Q: What stands out at this site on chorismate mutase from Methyloceanibacter?

A: A tryptophan, sitting on a helix right after a proline and offering a broad aromatic ring to a partner.

Q: The target sequence is: MATRAAQNCESMDDVRVEIDRIDEQMVDLICERFAYVDRAWQLKKSPADATVPWRIQQVIDKVRARAQKNNLPPELVEALWRQMIGWFIQYEEENLRKESKE

The starting design, a 94-residue minibinder, is: SDEEKLREAIDMIVAHIYYIAEKYGKEEGEEYLERYRSSEGDESYKEIADYYGLSEESKKELIKYFRSIDPKKFDKLMEIGKEIYENVFKGLFF

The two are predicted to dock like this:
Amino acid sequence: MATRAAQNCESMDDVRVEIDRIDEQMVDLICERFAYVDRAWQLKKSPADATVPWRIQQVIDKVRARAQKNNLPPELVEALWRQMIGWFIQYEEENLRKESKE
Amino acid sequence: SDEEKLREAIDMIVAHIYYIAEKYGKEEGEEYLERYRSSEGDESYKEIADYYGLSEESKKELIKYFRSIDPKKFDKLMEIGKEIYENVFKGLFF
């Protein structure tokens, strides 16, 4: 029912219940992000357009700054975002390749 | 400085064209250079200028730089792009 704050967990079962809840929310947000990635390739012209280096750097700068503000290691967040962005770029490239008949 | 930002923007684009040529072939890299040499690159210039914080004057110099490139010297440009990519950007473009 109600969530239990981290400092109030009295067992690993208490901790795991809350982590499982959070993991579900994280997947939901990734799904939402993915929907916009799915639209993005449709607005591009060729597979090479999937990689936009200045935009990648801009996104990484933003997530690192937010992590630092919240006392989360910026290098952790950067590693996670680079992995996710890399997969999404490959997804965009693959779809653009399939659409390119000309 | 504004001059340093302009240099960084130029280097990013040249390294990117090199990356495209290596990943997708010379012809794709040549097409991407041609995009920057034509009005098809205008939206990219706006985004790049915004990211680097270029003044309007420096943005005009950025555009002028690429529009002045002789496309027959593409291989020479790629030698420069390779050096920039390997020393500054390797691992950052994916």

How does it meet the target?

A: Its first helix lies along the target's P47, A48, T51, P53 and W54 and reaches E93. The second meets A48 and D49, the third gathers around W54, and the tail extends to R82. All structures and binding effects here are computed, not measured. Each step makes substitutions in the binder and is compared with the parent, the best design so far.

Q: What does Y24→K/R35→F do?

A: It ranks worse. In the parent, Y24 on the first helix rests against the target's P47, A48 and E93 and hydrogen-bonds to E93, while R35 on the second forms a salt bridge with D49. The pair removes a ring and a charge partner together, and the variant cannot be placed reliably, so neither can be singled out.

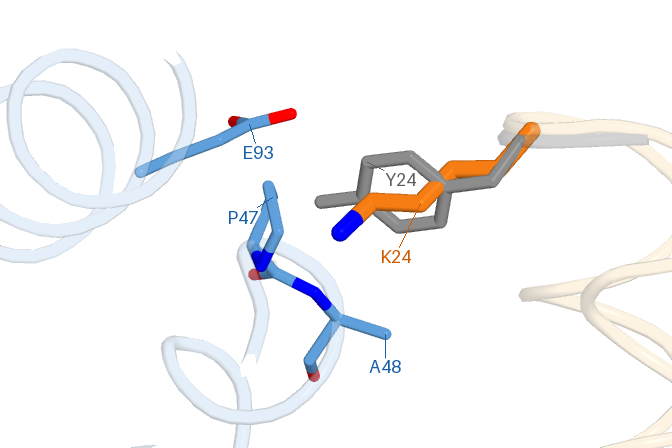
Y24→K is overlaid on the parent's pose near target P47, A48 and E93, with the old side chain gray, the new one orange and target residues blue. Dashes in these pictures mark polar contacts in a single prediction; the discussion ignores those that don't recur across predictions.

Q: And Y24→K/F93→V?

A: Predicted affinity falls sharply. The binder's F93, in the tail, normally lies against target P53, so two aromatic contacts are at stake. Lysine could in principle pair with E93, but it lacks tyrosine's flat face. The binding geometry becomes uncertain.

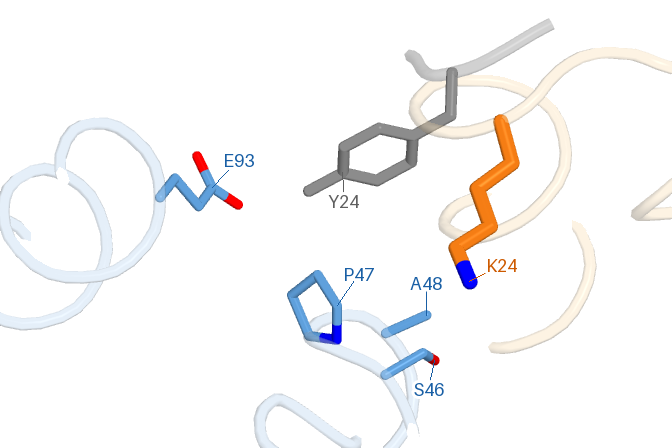
Y24→K is shown with target S46, P47, A48 and E93.

Q: How does I48→L fare, on the third helix?

A: It ranks far worse. I48 touches the target's W54. Leucine is just as large and hydrophobic but branches farther from the backbone, which may disturb the fit in this parent. Without a dependable model of the complex, that remains a guess.

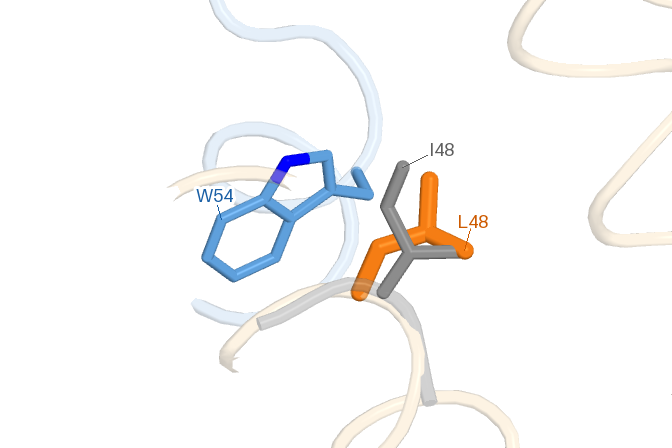
I48→L is shown beside target W54.

Q: What about H16→Y/S44→L?

A: Predicted affinity is lower. H16, on the first helix, hydrogen-bonds to the backbone of target T51 and leans on P53; S44, on the third, touches W54. Both replacements are bulkier and could crowd the site, though no trustworthy arrangement emerges to show it.

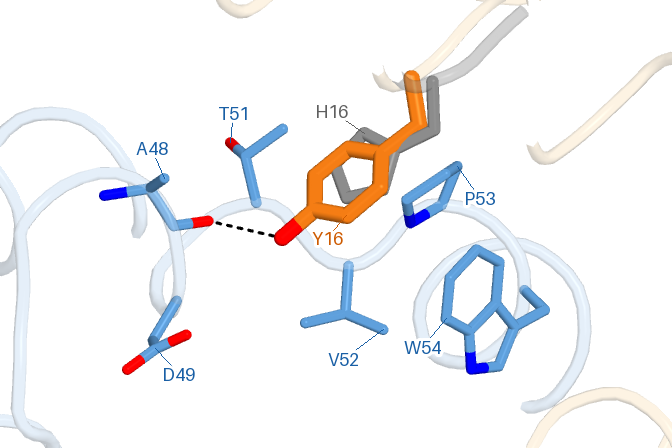
H16→Y is shown among target A48, D49, T51, V52, P53 and W54.

Q: What happens with Y24→R/E28→S?

A: The pair is expected to hurt badly. Y24 and the second helix's E28 both cover target A48. Arginine gives up the ring and serine is much shorter than glutamate, so that nonpolar patch may lose its cover. Where this variant sits is unclear.

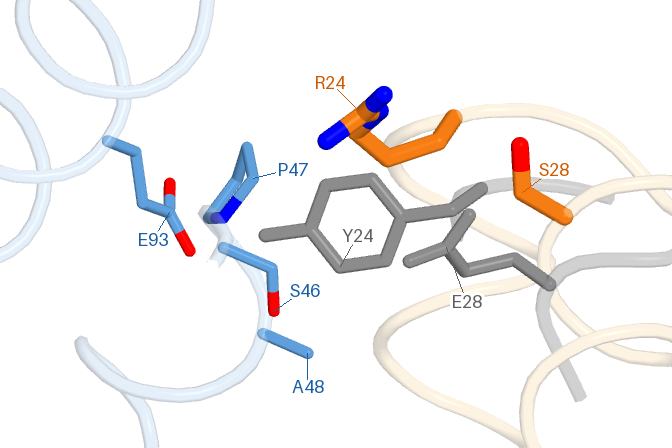
Y24→R and E28→S are shown with target S46, P47, A48 and E93.

Q: And R35→L alone?

A: Predicted affinity drops steeply, and the docking is no longer convincing. Leucine cannot keep arginine's salt bridge to target D49. That charge pair probably helps anchor this parent, which also fits the earlier result with phenylalanine here.

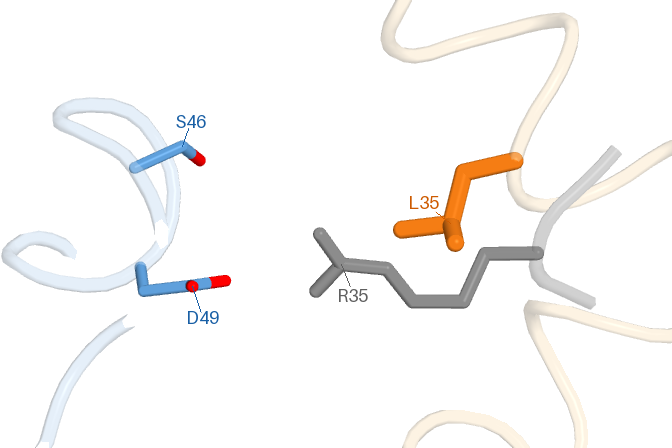
R35→L is shown near target S46 and D49.

Q: What does E47→Y bring?

A: It ranks worse. E47, on the third helix, both lies against the target's W54 and hydrogen-bonds to it. A carboxylate is a good acceptor for the indole NH, and tyrosine probably cannot offer one in the same spot. The variant's placement is unresolved.

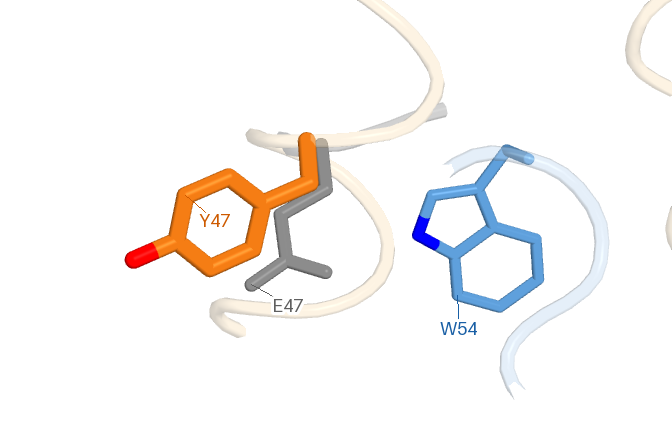
E47→Y is shown beside target W54.

Q: How about I48→F?

A: Predicted affinity is much lower. An aromatic ring might seem a natural partner for target W54, but the binder's M12, S44, E47 and Y51 already surround it. Phenylalanine may be too big for isoleucine's space, although the prediction yields no firm structure.

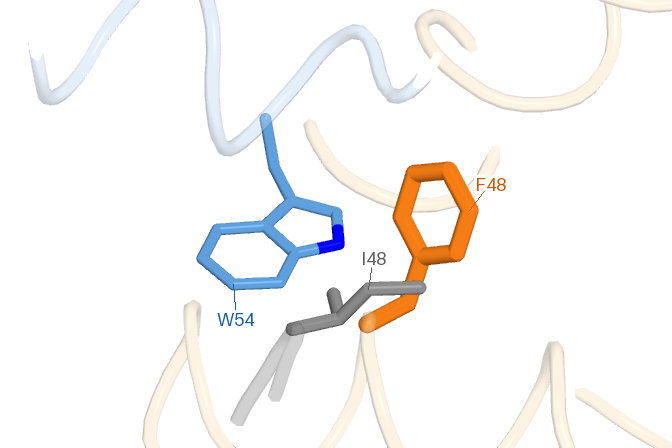
I48→F is shown beside target W54.

Q: What comes of Y24→F/F94→Q?

A: This ranks better and becomes the parent. F24 keeps the contacts with target P47, A48 and E93, giving up only the hydrogen bond. At the binder's tip, F94 lay against target I56, R82, I85, G86 and I89, whereas Q94 only grazes G86. These losses do not explain the gain, and neither substitution is isolated, but the design evidently can do without the hydroxyl and the terminal ring.

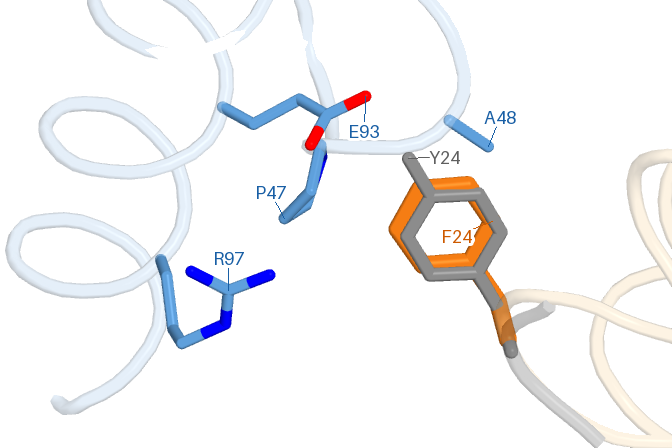
Y24→F is shown with target P47, A48, E93 and R97.

Q: And V88→K, on the fifth helix?

A: Predicted affinity rises, so K88 is carried forward. Neither valine nor lysine has a lasting contact with the target here. Lysine suits a helix better and adds positive charge, so the benefit may be indirect.

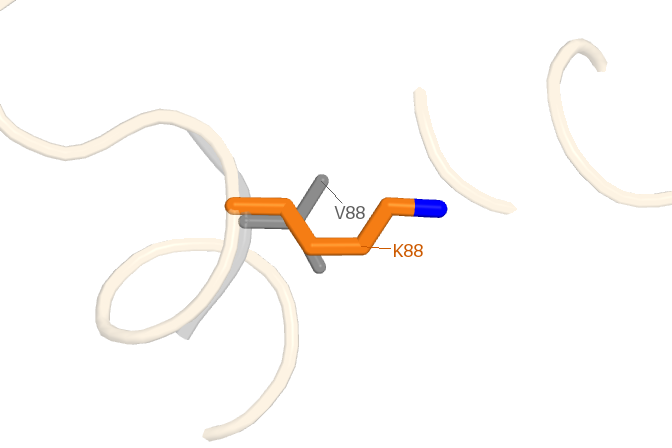
V88→K is shown, with no target residue close enough to draw.

Q: What does M12→V do, on the first helix?

A: It ranks far worse. Methionine spans the target's P53 and W54, while the shorter valine reaches only W54. The binder's S44 also loses W54, and L92 picks up P53 and Q57. The long, flexible side chain seems to fill a space that valine cannot, and the new contacts do not compensate.

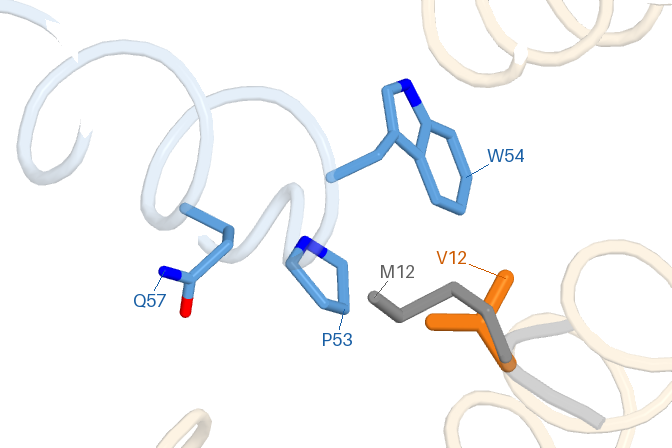
M12→V is shown with target P53, W54 and Q57.

Q: What about H16→A/I48→F?

A: Predicted affinity falls a long way, leaving no credible binding mode. In this parent, H16 touches target P53 and W54 and bonds to the T51 backbone, all probably beyond alanine's reach. I48→F was already unfavorable alone, however, so histidine's share cannot be separated.

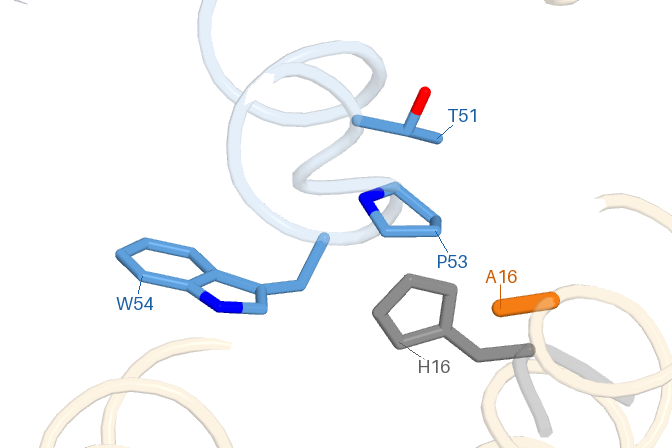
H16→A is shown with target T51, P53 and W54.

Q: How does Y32→W/S44→E turn out?

A: Predicted affinity is higher, and both substitutions pass into the parent. On the second helix, Y32 touched target A48; W32 lies against D49 instead. E44 keeps serine's contact with W54. The larger side chains may cover the site more fully, but either could be responsible.

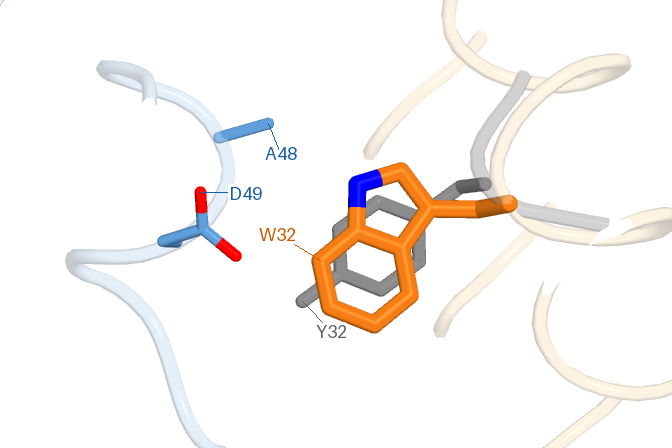
Y32→W is shown with target A48 and D49.

Q: And E31→K, on the second helix?

A: It ranks about the same, so the parent stays. Neither residue holds on to the target, which is probably why reversing the charge matters so little.

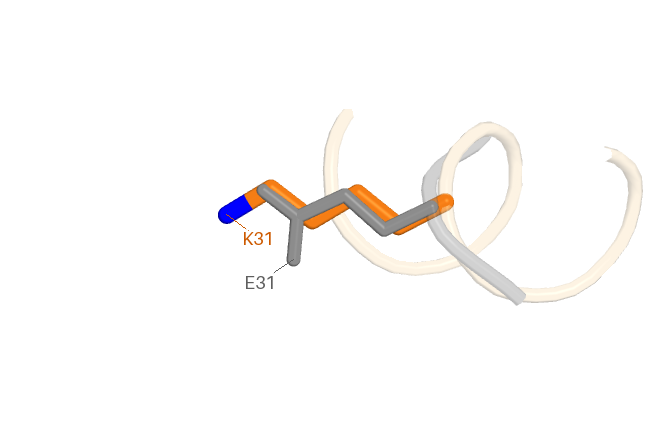
E31→K is shown, with no target residue within drawing range.

Q: What about E31→K/I48→L?

A: Predicted affinity is essentially unchanged, and neither is kept. K31 stays clear of the target, and L48 touches W54 as isoleucine does. Leucine was very costly in the starting design, so its effect appears to depend on context; the improved parent may better absorb a change in shape.

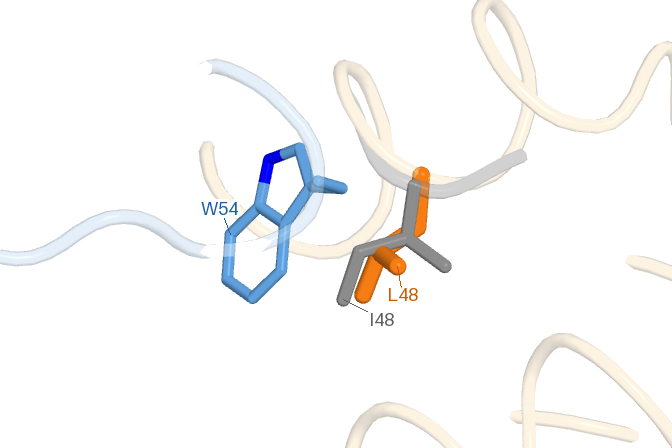
I48→L is shown beside target W54.

Q: What does L92→Y/F93→V do to the tail?

A: It is expected to hurt a great deal. Y92 keeps the backbone hydrogen bond to target R82 and adds contact with Q57. V93, though, gives up phenylalanine's hold on P53 and merely brushes T51. Aromatic rings sit well against proline, so that loss is a plausible cause, but tyrosine may contribute.

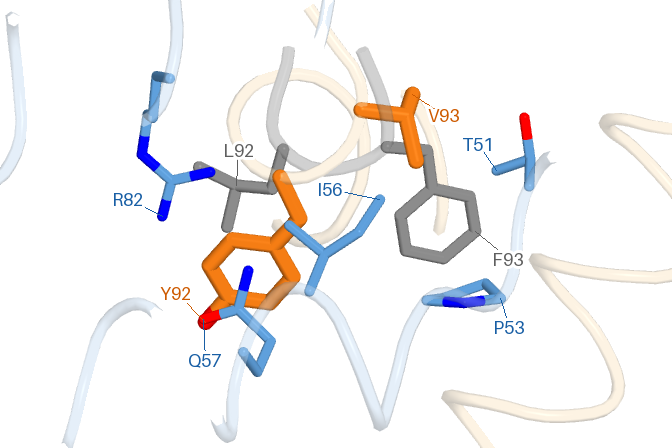
L92→Y and F93→V are shown with target T51, P53, I56, Q57 and R82.

Q: And E47→K/F93→L?

A: The variant ranks far worse. K47 still touches target W54 but cannot accept its hydrogen bond, and L93 still touches P53 but has no ring. The binder's E44 trades its packing on W54 for a hydrogen bond, H16 loses W54, G91 bonds to R82 through its backbone, and L92 reaches I56. Either substitution could underlie this less favorable arrangement.

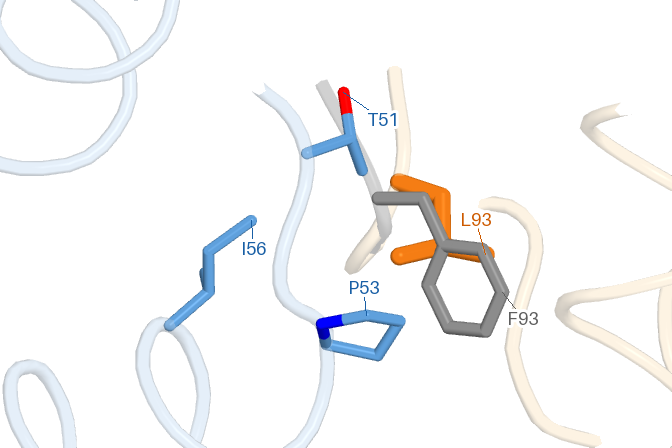
F93→L is shown with target T51, P53 and I56.

Q: How does G53→N/L92→F fare?

A: Predicted affinity is far lower. The binder's loop position 53 makes no stable target contact either way, though replacing glycine can strain a turn. F92 meets target Q57 but loses the backbone bond to R82. F24 also loses E93, and E44 loses W54, suggesting that the whole binder shifts.

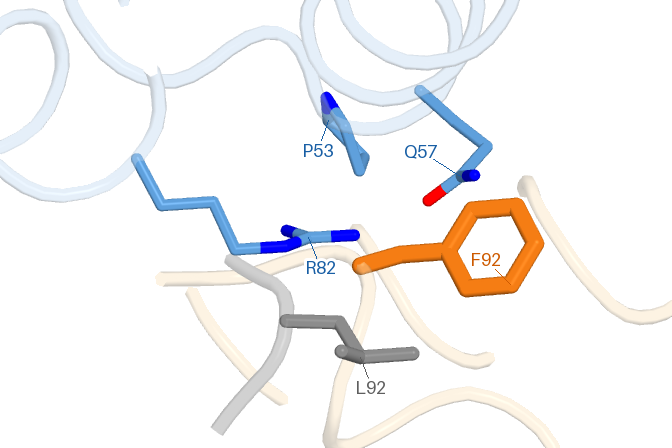
L92→F is shown with target P53, Q57 and R82.

Q: What about F24→R/F89→Y?

A: It ranks much worse, and its position on the target is uncertain. Arginine removes the ring lying on P47, A48 and E93, while F89, on the fifth helix, only skims Q57 to begin with. Every variant with a positive charge at 24 ranks worse, which points to the ring, though each carries a second substitution.

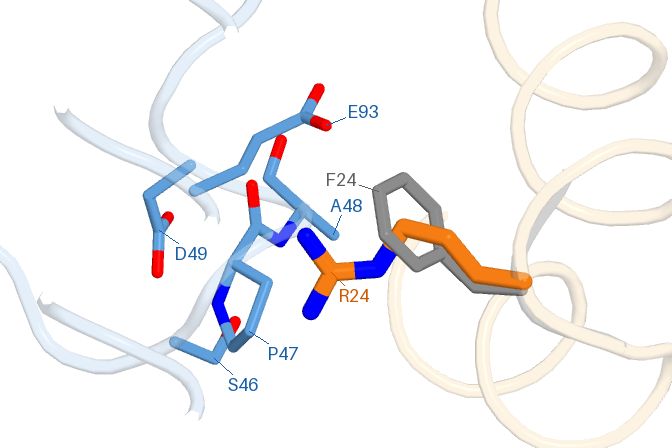
F24→R is overlaid on the parent's pose near target S46, P47, A48, D49 and E93.

Q: Which design comes out best overall?

A: The one carrying Y24→F/Y32→W/S44→E/V88→K/F94→Q. It ranks far better than the start, and its interface is predicted with confidence.

Its sequence is: SDEEKLREAIDMIVAHIYYIAEKFGKEEGEEWLERYRSSEGDEEYKEIADYYGLSEESKKELIKYFRSIDPKKFDKLMEIGKEIYENKFKGLFQ

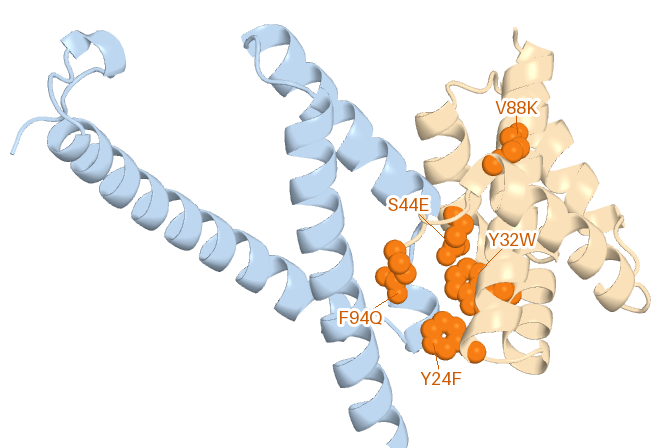
The whole final complex shows the target in pale blue, the binder in pale orange and the side chains that differ from the start as orange spheres.

Q: So what does this target want from a binder?

A: The predictions favor a close fit around the target's P53 and W54. That means a long hydrophobic side chain at binder position 12, histidine at 16, a hydrogen-bond acceptor at 47 and a medium-sized aliphatic residue at 48. Y51 completes this group, touching W54, Q57 and Q58 and bonding to D61, though it is never varied. In the tail, the favored arrangement has an aromatic ring at 93 against P53 and the backbone of L92 bonded to R82.

At the target's P47, A48 and E93, they favor a ring at binder position 24, with no hydroxyl needed, beside an untested salt bridge from K23 to E93. The starting design appears to rely on R35 at D49, but that bridge is absent from the final interface, where W32 covers D49. W32 with E44 is favored as a pair, as is K88 away from the interface.

They argue against valine at 12 and phenylalanine at 48, and against tyrosine at 47 or leucine at 35 in the starting design. On the weaker evidence of paired substitutions, they also disfavor a positive charge at 24 or 47, an aromatic residue at 92, and losing the ring at 16 or 93.